Interviewer: The target is an ABM domain-containing protein from Microvirga: MYAVIRKFNKMRSVDEVARRAEAGLVPILRQSPGFRGYYVINGGNDVGVSINLFDTQDAAQEAHRRAMAWIKDNLSDFYEGQPEVTTGEVIVSVPAQGAMAA

The starting minibinder is: SESLNQLLDKELKKYGLNLFQMNLSPEILERIAKVALEYEGEFTEKDVDNLIFLFENSKVSEEIARKVVKRAKEISKSKELAEKFKEAIEKLFQ

Predicted starting complex, target first:
Amino acid sequence: MYAVIRKFNKMRSVDEVARRAEAGLVPILRQSPGFRGYYVINGGNDVGVSINLFDTQDAAQEAHRRAMAWIKDNLSDFYEGQPEVTTGEVIVSVPAQGAMAA
Amino acid sequence: SESLNQLLDKELKKYGLNLFQMNLSPEILERIAKVALEYEGEFTEKDVDNLIFLFENSKVSEEIARKVVKRAKEISKSKELAEKFKEAIEKLFQ
Repeated sequence: MYAVIRKFNKMRSVDEVARRAEAGLVPILRQSPGFRGYYVINGGNDVGVSINLFDTQDAAQEAHRRAMAWIKDNLSDFYEGQPEVTTGEVIVSVPAQGAMAA
Repeated sequence: SESLNQLLDKELKKYGLNLFQMNLSPEILERIAKVALEYEGEFTEKDVDNLIFLFENSKVSEEIARKVVKRAKEISKSKELAEKFKEAIEKLFQ
């Protein structure tokens, strides 16, 4: 599993951005091969962070290109500059335990 | 043999970077361009998409971008793919 973390250090209205991303970006990502998960974090102080999870680096890279195209077209008024991007293979994955963990 | 995408990734890894980066320095963009200019295989659609992504997001110079577009046109069997790349780069500098 491969992770892509995008950190926007100057993003106004992060909660509104998250609502727009849930409505417009999530359908694109869910239809992308290898999709595993998507999270948006309100970091406070105009910091927005997204975490994208995919089966493979190639799937994550394709999805990252599509996501950034959508973000530029739909969210350009909400942020400044480029996100800081951290990526890597997930080497520890511990889901919450419960009846649905199987 | 390695694809262009694999060679680009390998070059970026020398600097602790990868194909997801969105603010490459001019020096790194020159190294990426050199890999593409020296590549002897055919550019795939994925390779072109990755080059467009790196160039659009990292303020590549017009000179470097046009050299790589010219190379892609010289070695691509797909005129449609070469034109896609050219058009994307033209939009970047319009």

Designer: All structures and binding changes here are predicted, not measured.

Interviewer: Is D9N with K46L bad news for binding?

Designer: Neither good nor bad, by prediction, so the starting design remains our template. Binder D9, in helix 1, only brushes target Q57, and N9 has no lasting contact. In helix 3, K46 grazes target D58, while L46 grazes target R65. Little is lost or gained.

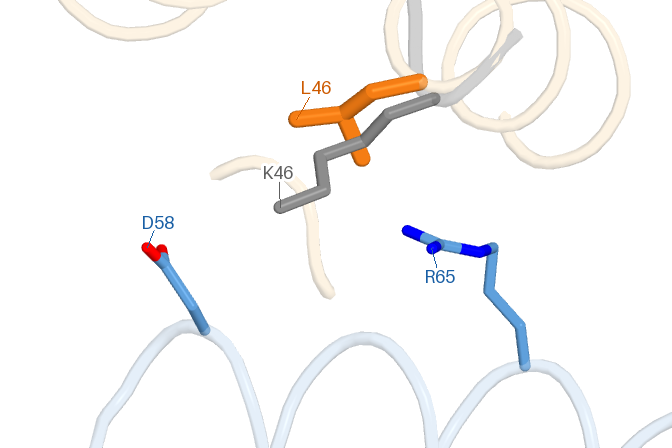
K46L beside target D58 and R65, with the old side chain gray, the new one orange and target residues blue. Each close-up shows one of several predicted models, with close polar atoms joined by dashes; the text follows the consensus of the predictions, so the two can differ.

Interviewer: Hypothetically, would L19F with F53R make binding worse or better?

Designer: Far worse, as modelled. Binder loop residue L19 rests against target Q61, and F53, in helix 3, against target H64, R65 and M68. The variant cannot be placed reliably. Arginine may be unwelcome beside target R65, but either replacement could be responsible.

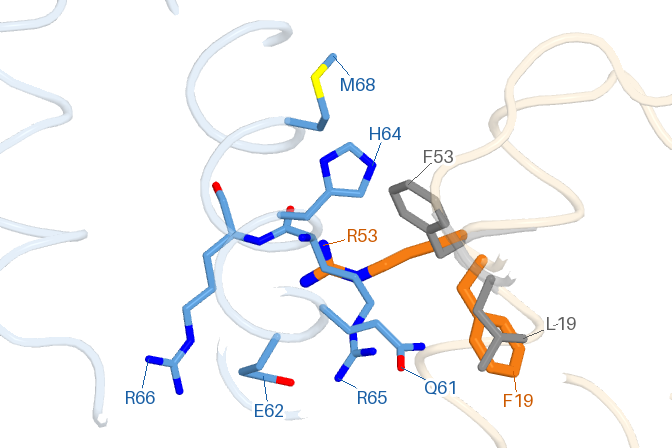
F53R and L19F overlaid on the template's pose, near target Q61, H64, R65 and M68.

Interviewer: Does binding survive F20M with F53P intact?

Designer: No, predicted binding weakens sharply, with no dependable bound arrangement. Binder F20 normally nestles among target Y2, V4, Q57, A60, Q61, H64 and T87. Both replacements remove aromatic rings, and proline may also distort helix 3.

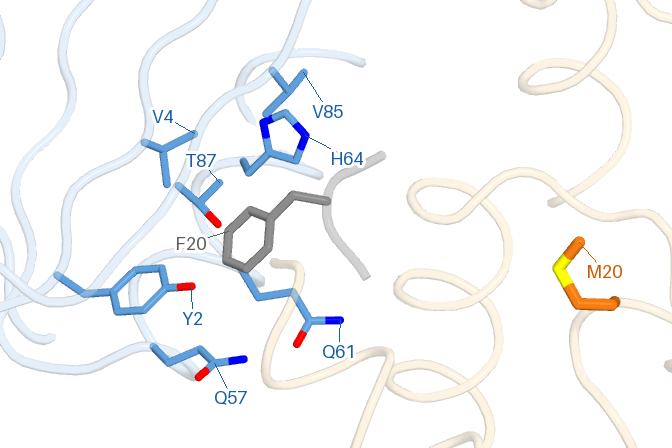
F20M overlaid on the template's pose, near target Y2, V4, H64 and T87.

Interviewer: Could M22Q with K46W give a tighter hold?

Designer: No, a much looser one is expected, and the binder's placement becomes uncertain. Its M22 lies against target M68, Q82, P83 and V85, a largely nonpolar patch that may suit glutamine poorly. Bulky tryptophan at the lightly engaged position 46 could also contribute.

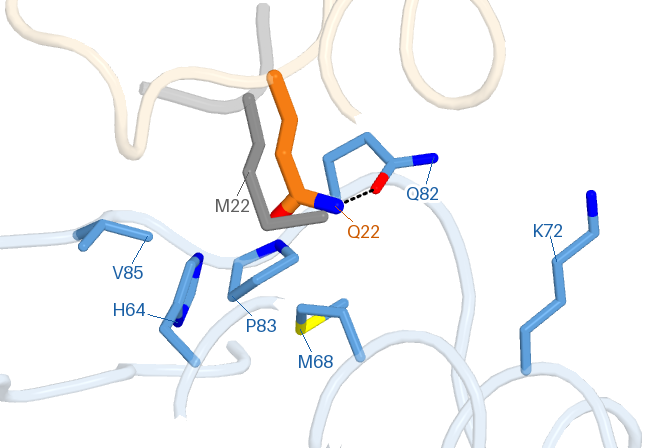
M22Q beside target M68, Q82, P83 and V85.

Interviewer: What's the binding verdict on Q21H with N50S?

Designer: Favorable: stronger predicted binding, and this becomes the template. Binder H21 keeps glutamine's hydrogen bond to the backbone of target V85. Binder N50 hydrogen-bonds to target Q61 and R65, but S50 only to Q61. These contacts don't explain the gain.

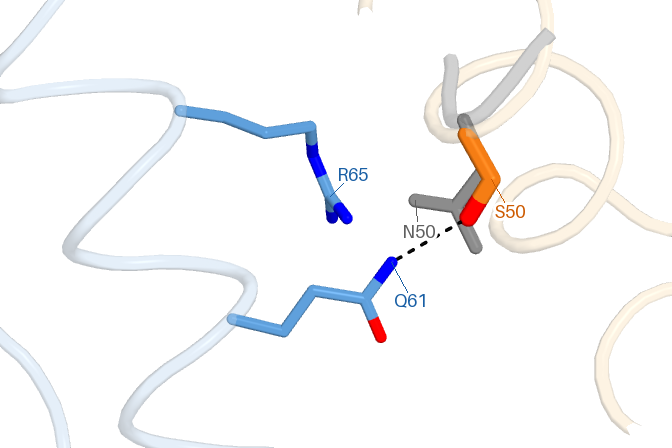
N50S beside target Q61 and R65.

Interviewer: Is D49R with F53Y bad news?

Designer: Yes, very bad, by prediction. Binder D49 sits near like-charged target E62. R49 forms a salt bridge there, but brings its own positive charge near target R65. Binder Y53 hydrogen-bonds to target H64 yet loses the packing on R65 and M68, and binder M22 leaves target V85. Lost packing may outweigh the new polar contacts.

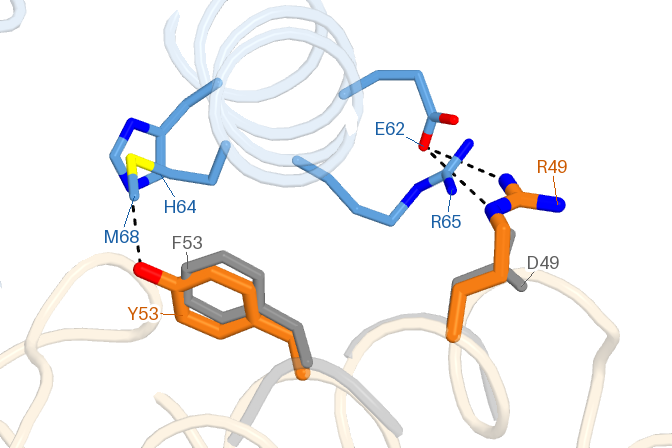
F53Y and D49R beside target E62, H64, R65 and M68.

Interviewer: Would L19I with K46H make binding worse or better?

Designer: Better, as modelled, and both join the template. Binder I19 rests on target Q61 as leucine does. H46 trades lysine's salt bridge with target D58 for hydrogen bonds to target Q61 and R65, plus packing on Q61. Binder N5, D9 and S50 gain hydrogen bonds to target Q61, Q57 and R65, respectively. This wider network plausibly helps, although binder M22 loses target V85 and binder N57 loses its backbone hydrogen bond with target Q82.

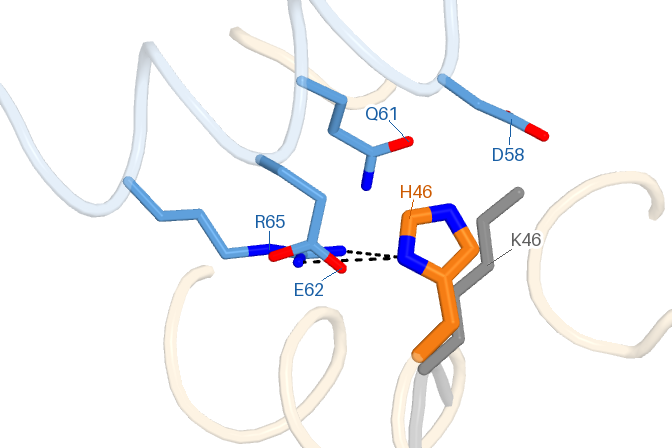
K46H beside target D58, Q61, E62 and R65.

Interviewer: Does binding survive F20L with F53M?

Designer: No, computed binding falls steeply, leaving no trustworthy pose. Both side chains remain hydrophobic, so the template's packing around target H64 may depend on the shape of one or both rings.

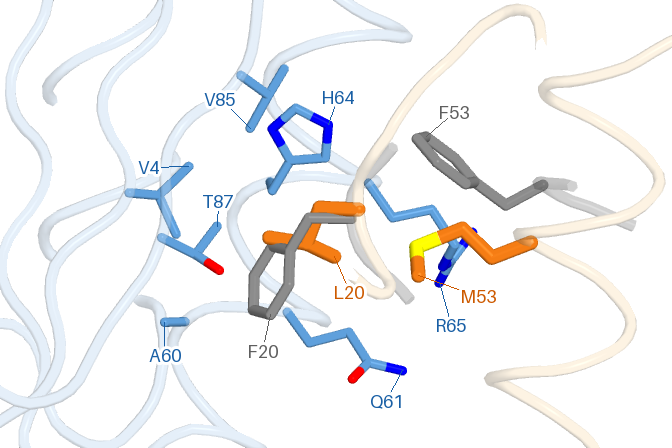
F20L and F53M beside target V4, Q61, H64 and R65.

Interviewer: Could D9S with S50G tighten the hold?

Designer: No, the predicted hold is far looser. Binder S9 merely grazes target Q57, and G50 target Q61, where the template has hydrogen bonds. Binder positions 46 and 50 also lose their bonds to target R65. The thinner network probably hurts, and glycine may loosen the helix.

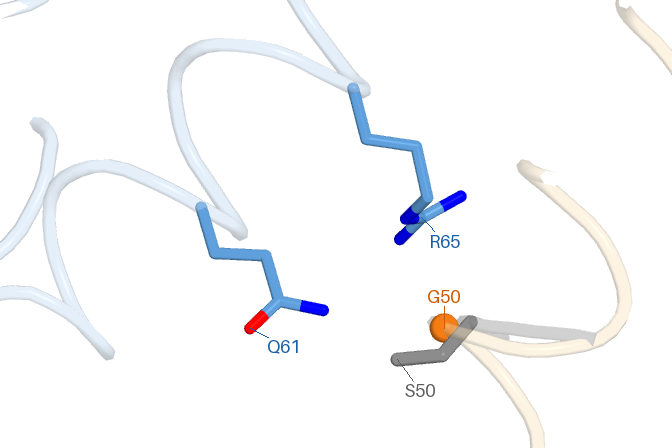
S50G beside target Q61 and R65.

Interviewer: What's the verdict on N18T with H46Y?

Designer: Unfavorable: much weaker modelled binding. Binder T18 loses asparagine's hydrogen bond to target T87. Y46 keeps the bond to target Q61, adds one to the backbone of D58 and packs more widely. However, histidine's bond to target R65 goes, as does binder D49's packing there. The added contact apparently cannot compensate.

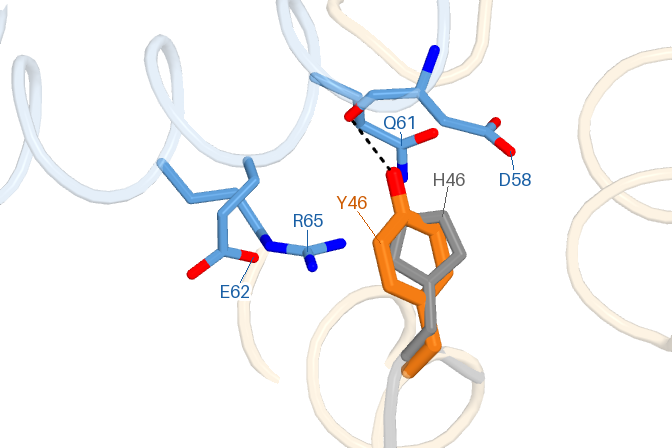
H46Y beside target D58, Q61, E62 and R65.

Interviewer: Is S50T with F53I bad news?

Designer: Yes, predicted binding is far weaker, with no reliable complex to inspect. Binder S50's hydrogen bonds and F53's packing both involve target R65. Threonine and isoleucine branch close to the backbone, which may suit neither that fit nor helix 3.

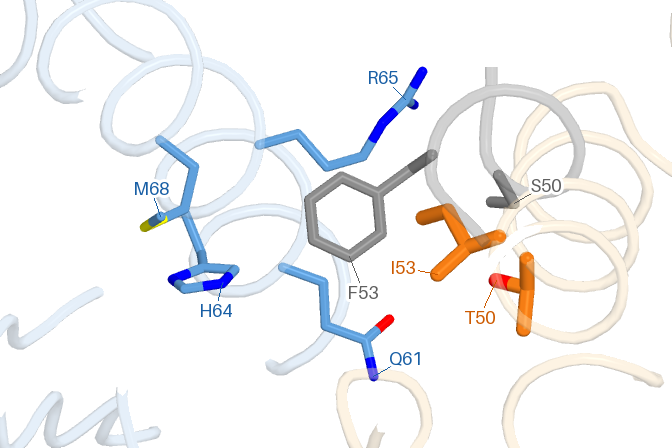
F53I and S50T beside target Q61, H64, R65 and M68.

Interviewer: Hypothetically, is binding worse or better with D9Y and D49K?

Designer: Much worse, as computed. Binder Y9 packs against target Q57 instead of hydrogen-bonding to it. K49 still leans on target R65 and adds a salt bridge to target E62. The lost bond, or positive charge beside R65, might be responsible, but the contacts don't settle it.

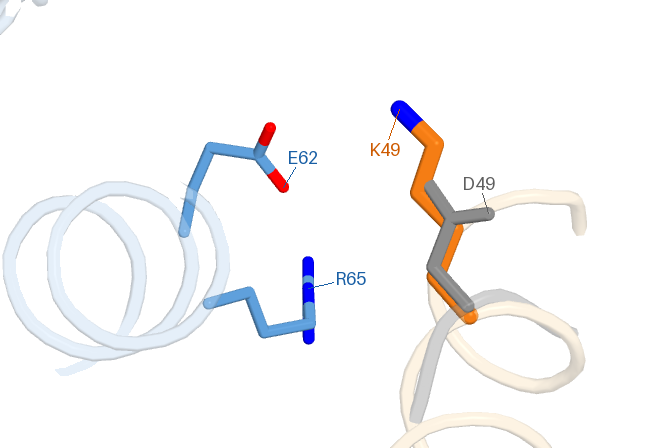
D49K beside target E62 and R65.

Interviewer: Does binding come through N5S with S50D intact?

Designer: No, it is expected to weaken greatly. Binder D50 keeps a hydrogen bond to target Q61 and forms a salt bridge with target R65. But S5 loses asparagine's bond to Q61, binder D9 releases target Q57, and binder D49 stops packing on R65. Losing helix 1's contacts may be the greater cost.

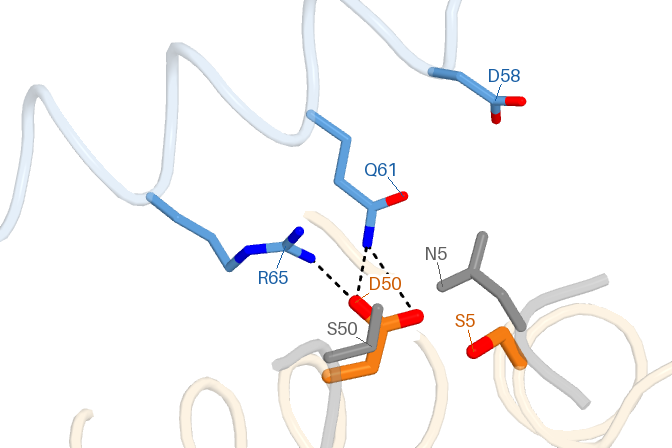
S50D and N5S beside target D58, Q61 and R65.

Interviewer: Could N5S with F20L give a tighter hold?

Designer: No, a far looser one, by prediction. Binder L20 keeps most of the ring's contacts but misses target Y2. S5 again loses target Q61, and binder H46 and S50 lose their bonds to target R65. Both poorer filling and missing bonds could matter.

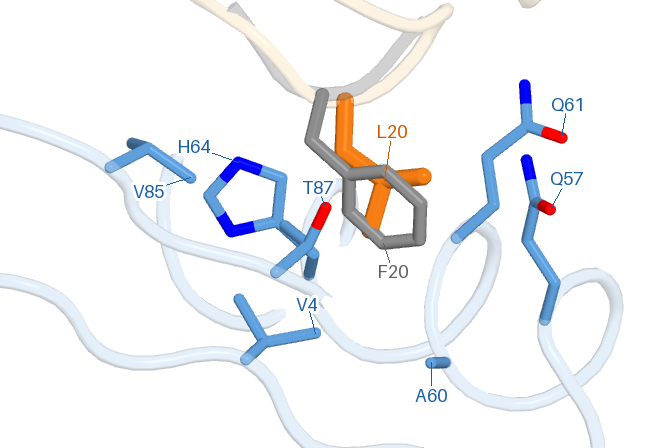
F20L beside target V4, A60, H64 and T87.

Interviewer: What's the verdict on F20L with S50Y?

Designer: Unfavorable: far weaker computed binding, without a convincing placement. Leucine removes the binder loop's ring, while tyrosine may crowd the spot where serine meets target Q61 and R65.

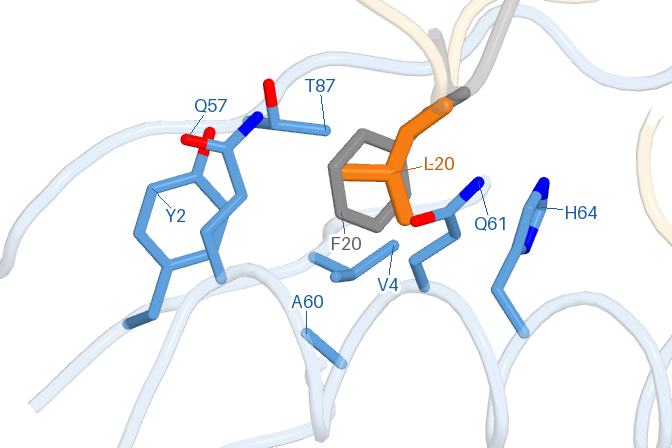
F20L beside target Y2, V4, Q61 and H64.

Interviewer: Is F20M with S50E bad news?

Designer: Yes, very bad for predicted binding. Binder M20 retains target Y2 but loses V4, Q57 and A60. E50 bonds to target Q61 and pairs with R65, yet approaches negatively charged E62. Binder M22 regains target V85, but binder N5 and D9 lose their hydrogen bonds. Reduced packing and repulsion may both contribute.

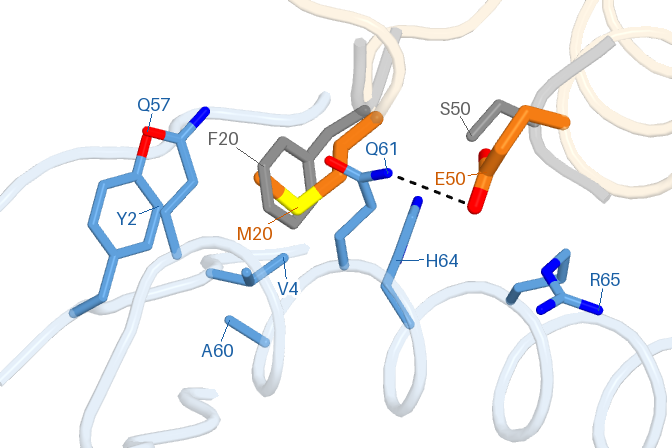
F20M and S50E beside target Y2, V4, Q61 and R65.

Interviewer: Which design is best overall?

Designer: The predictions favor the template carrying L19I, Q21H, K46H and N50S: SESLNQLLDKELKKYGLNIFHMNLSPEILERIAKVALEYEGEFTEHDVDSLIFLFENSKVSEEIARKVVKRAKEISKSKELAEKFKEAIEKLFQ

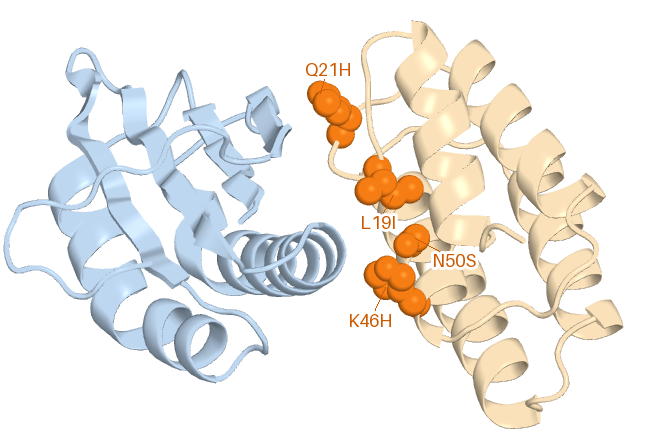
The final complex, with the target pale blue, the binder pale orange and side chains changed from the start as orange spheres.

Interviewer: What does this target want from a binder?

Designer: Replacements come in pairs, so individual preferences are inferred. The predictions favor phenylalanine at binder position 20, against the target's strands and helix, and at 53, against target H64, R65 and M68. Hydrophobic binder residues I19 and M22 extend that packing.

They also favor neutral hydrogen-bonding partners around target Q61 and R65: asparagine at 5, histidine at 46 and a small serine at 50. Binder D9, N18, H21 and N57 add bonds to target Q57, T87, the V85 backbone and K72, respectively.

Avoid replacing either phenylalanine, making 22 polar, putting positive charge at 49, or giving 50 glycine, bulk or negative charge. Every variant that adds a salt bridge also loses packing or hydrogen bonds, and each is predicted to bind much more weakly.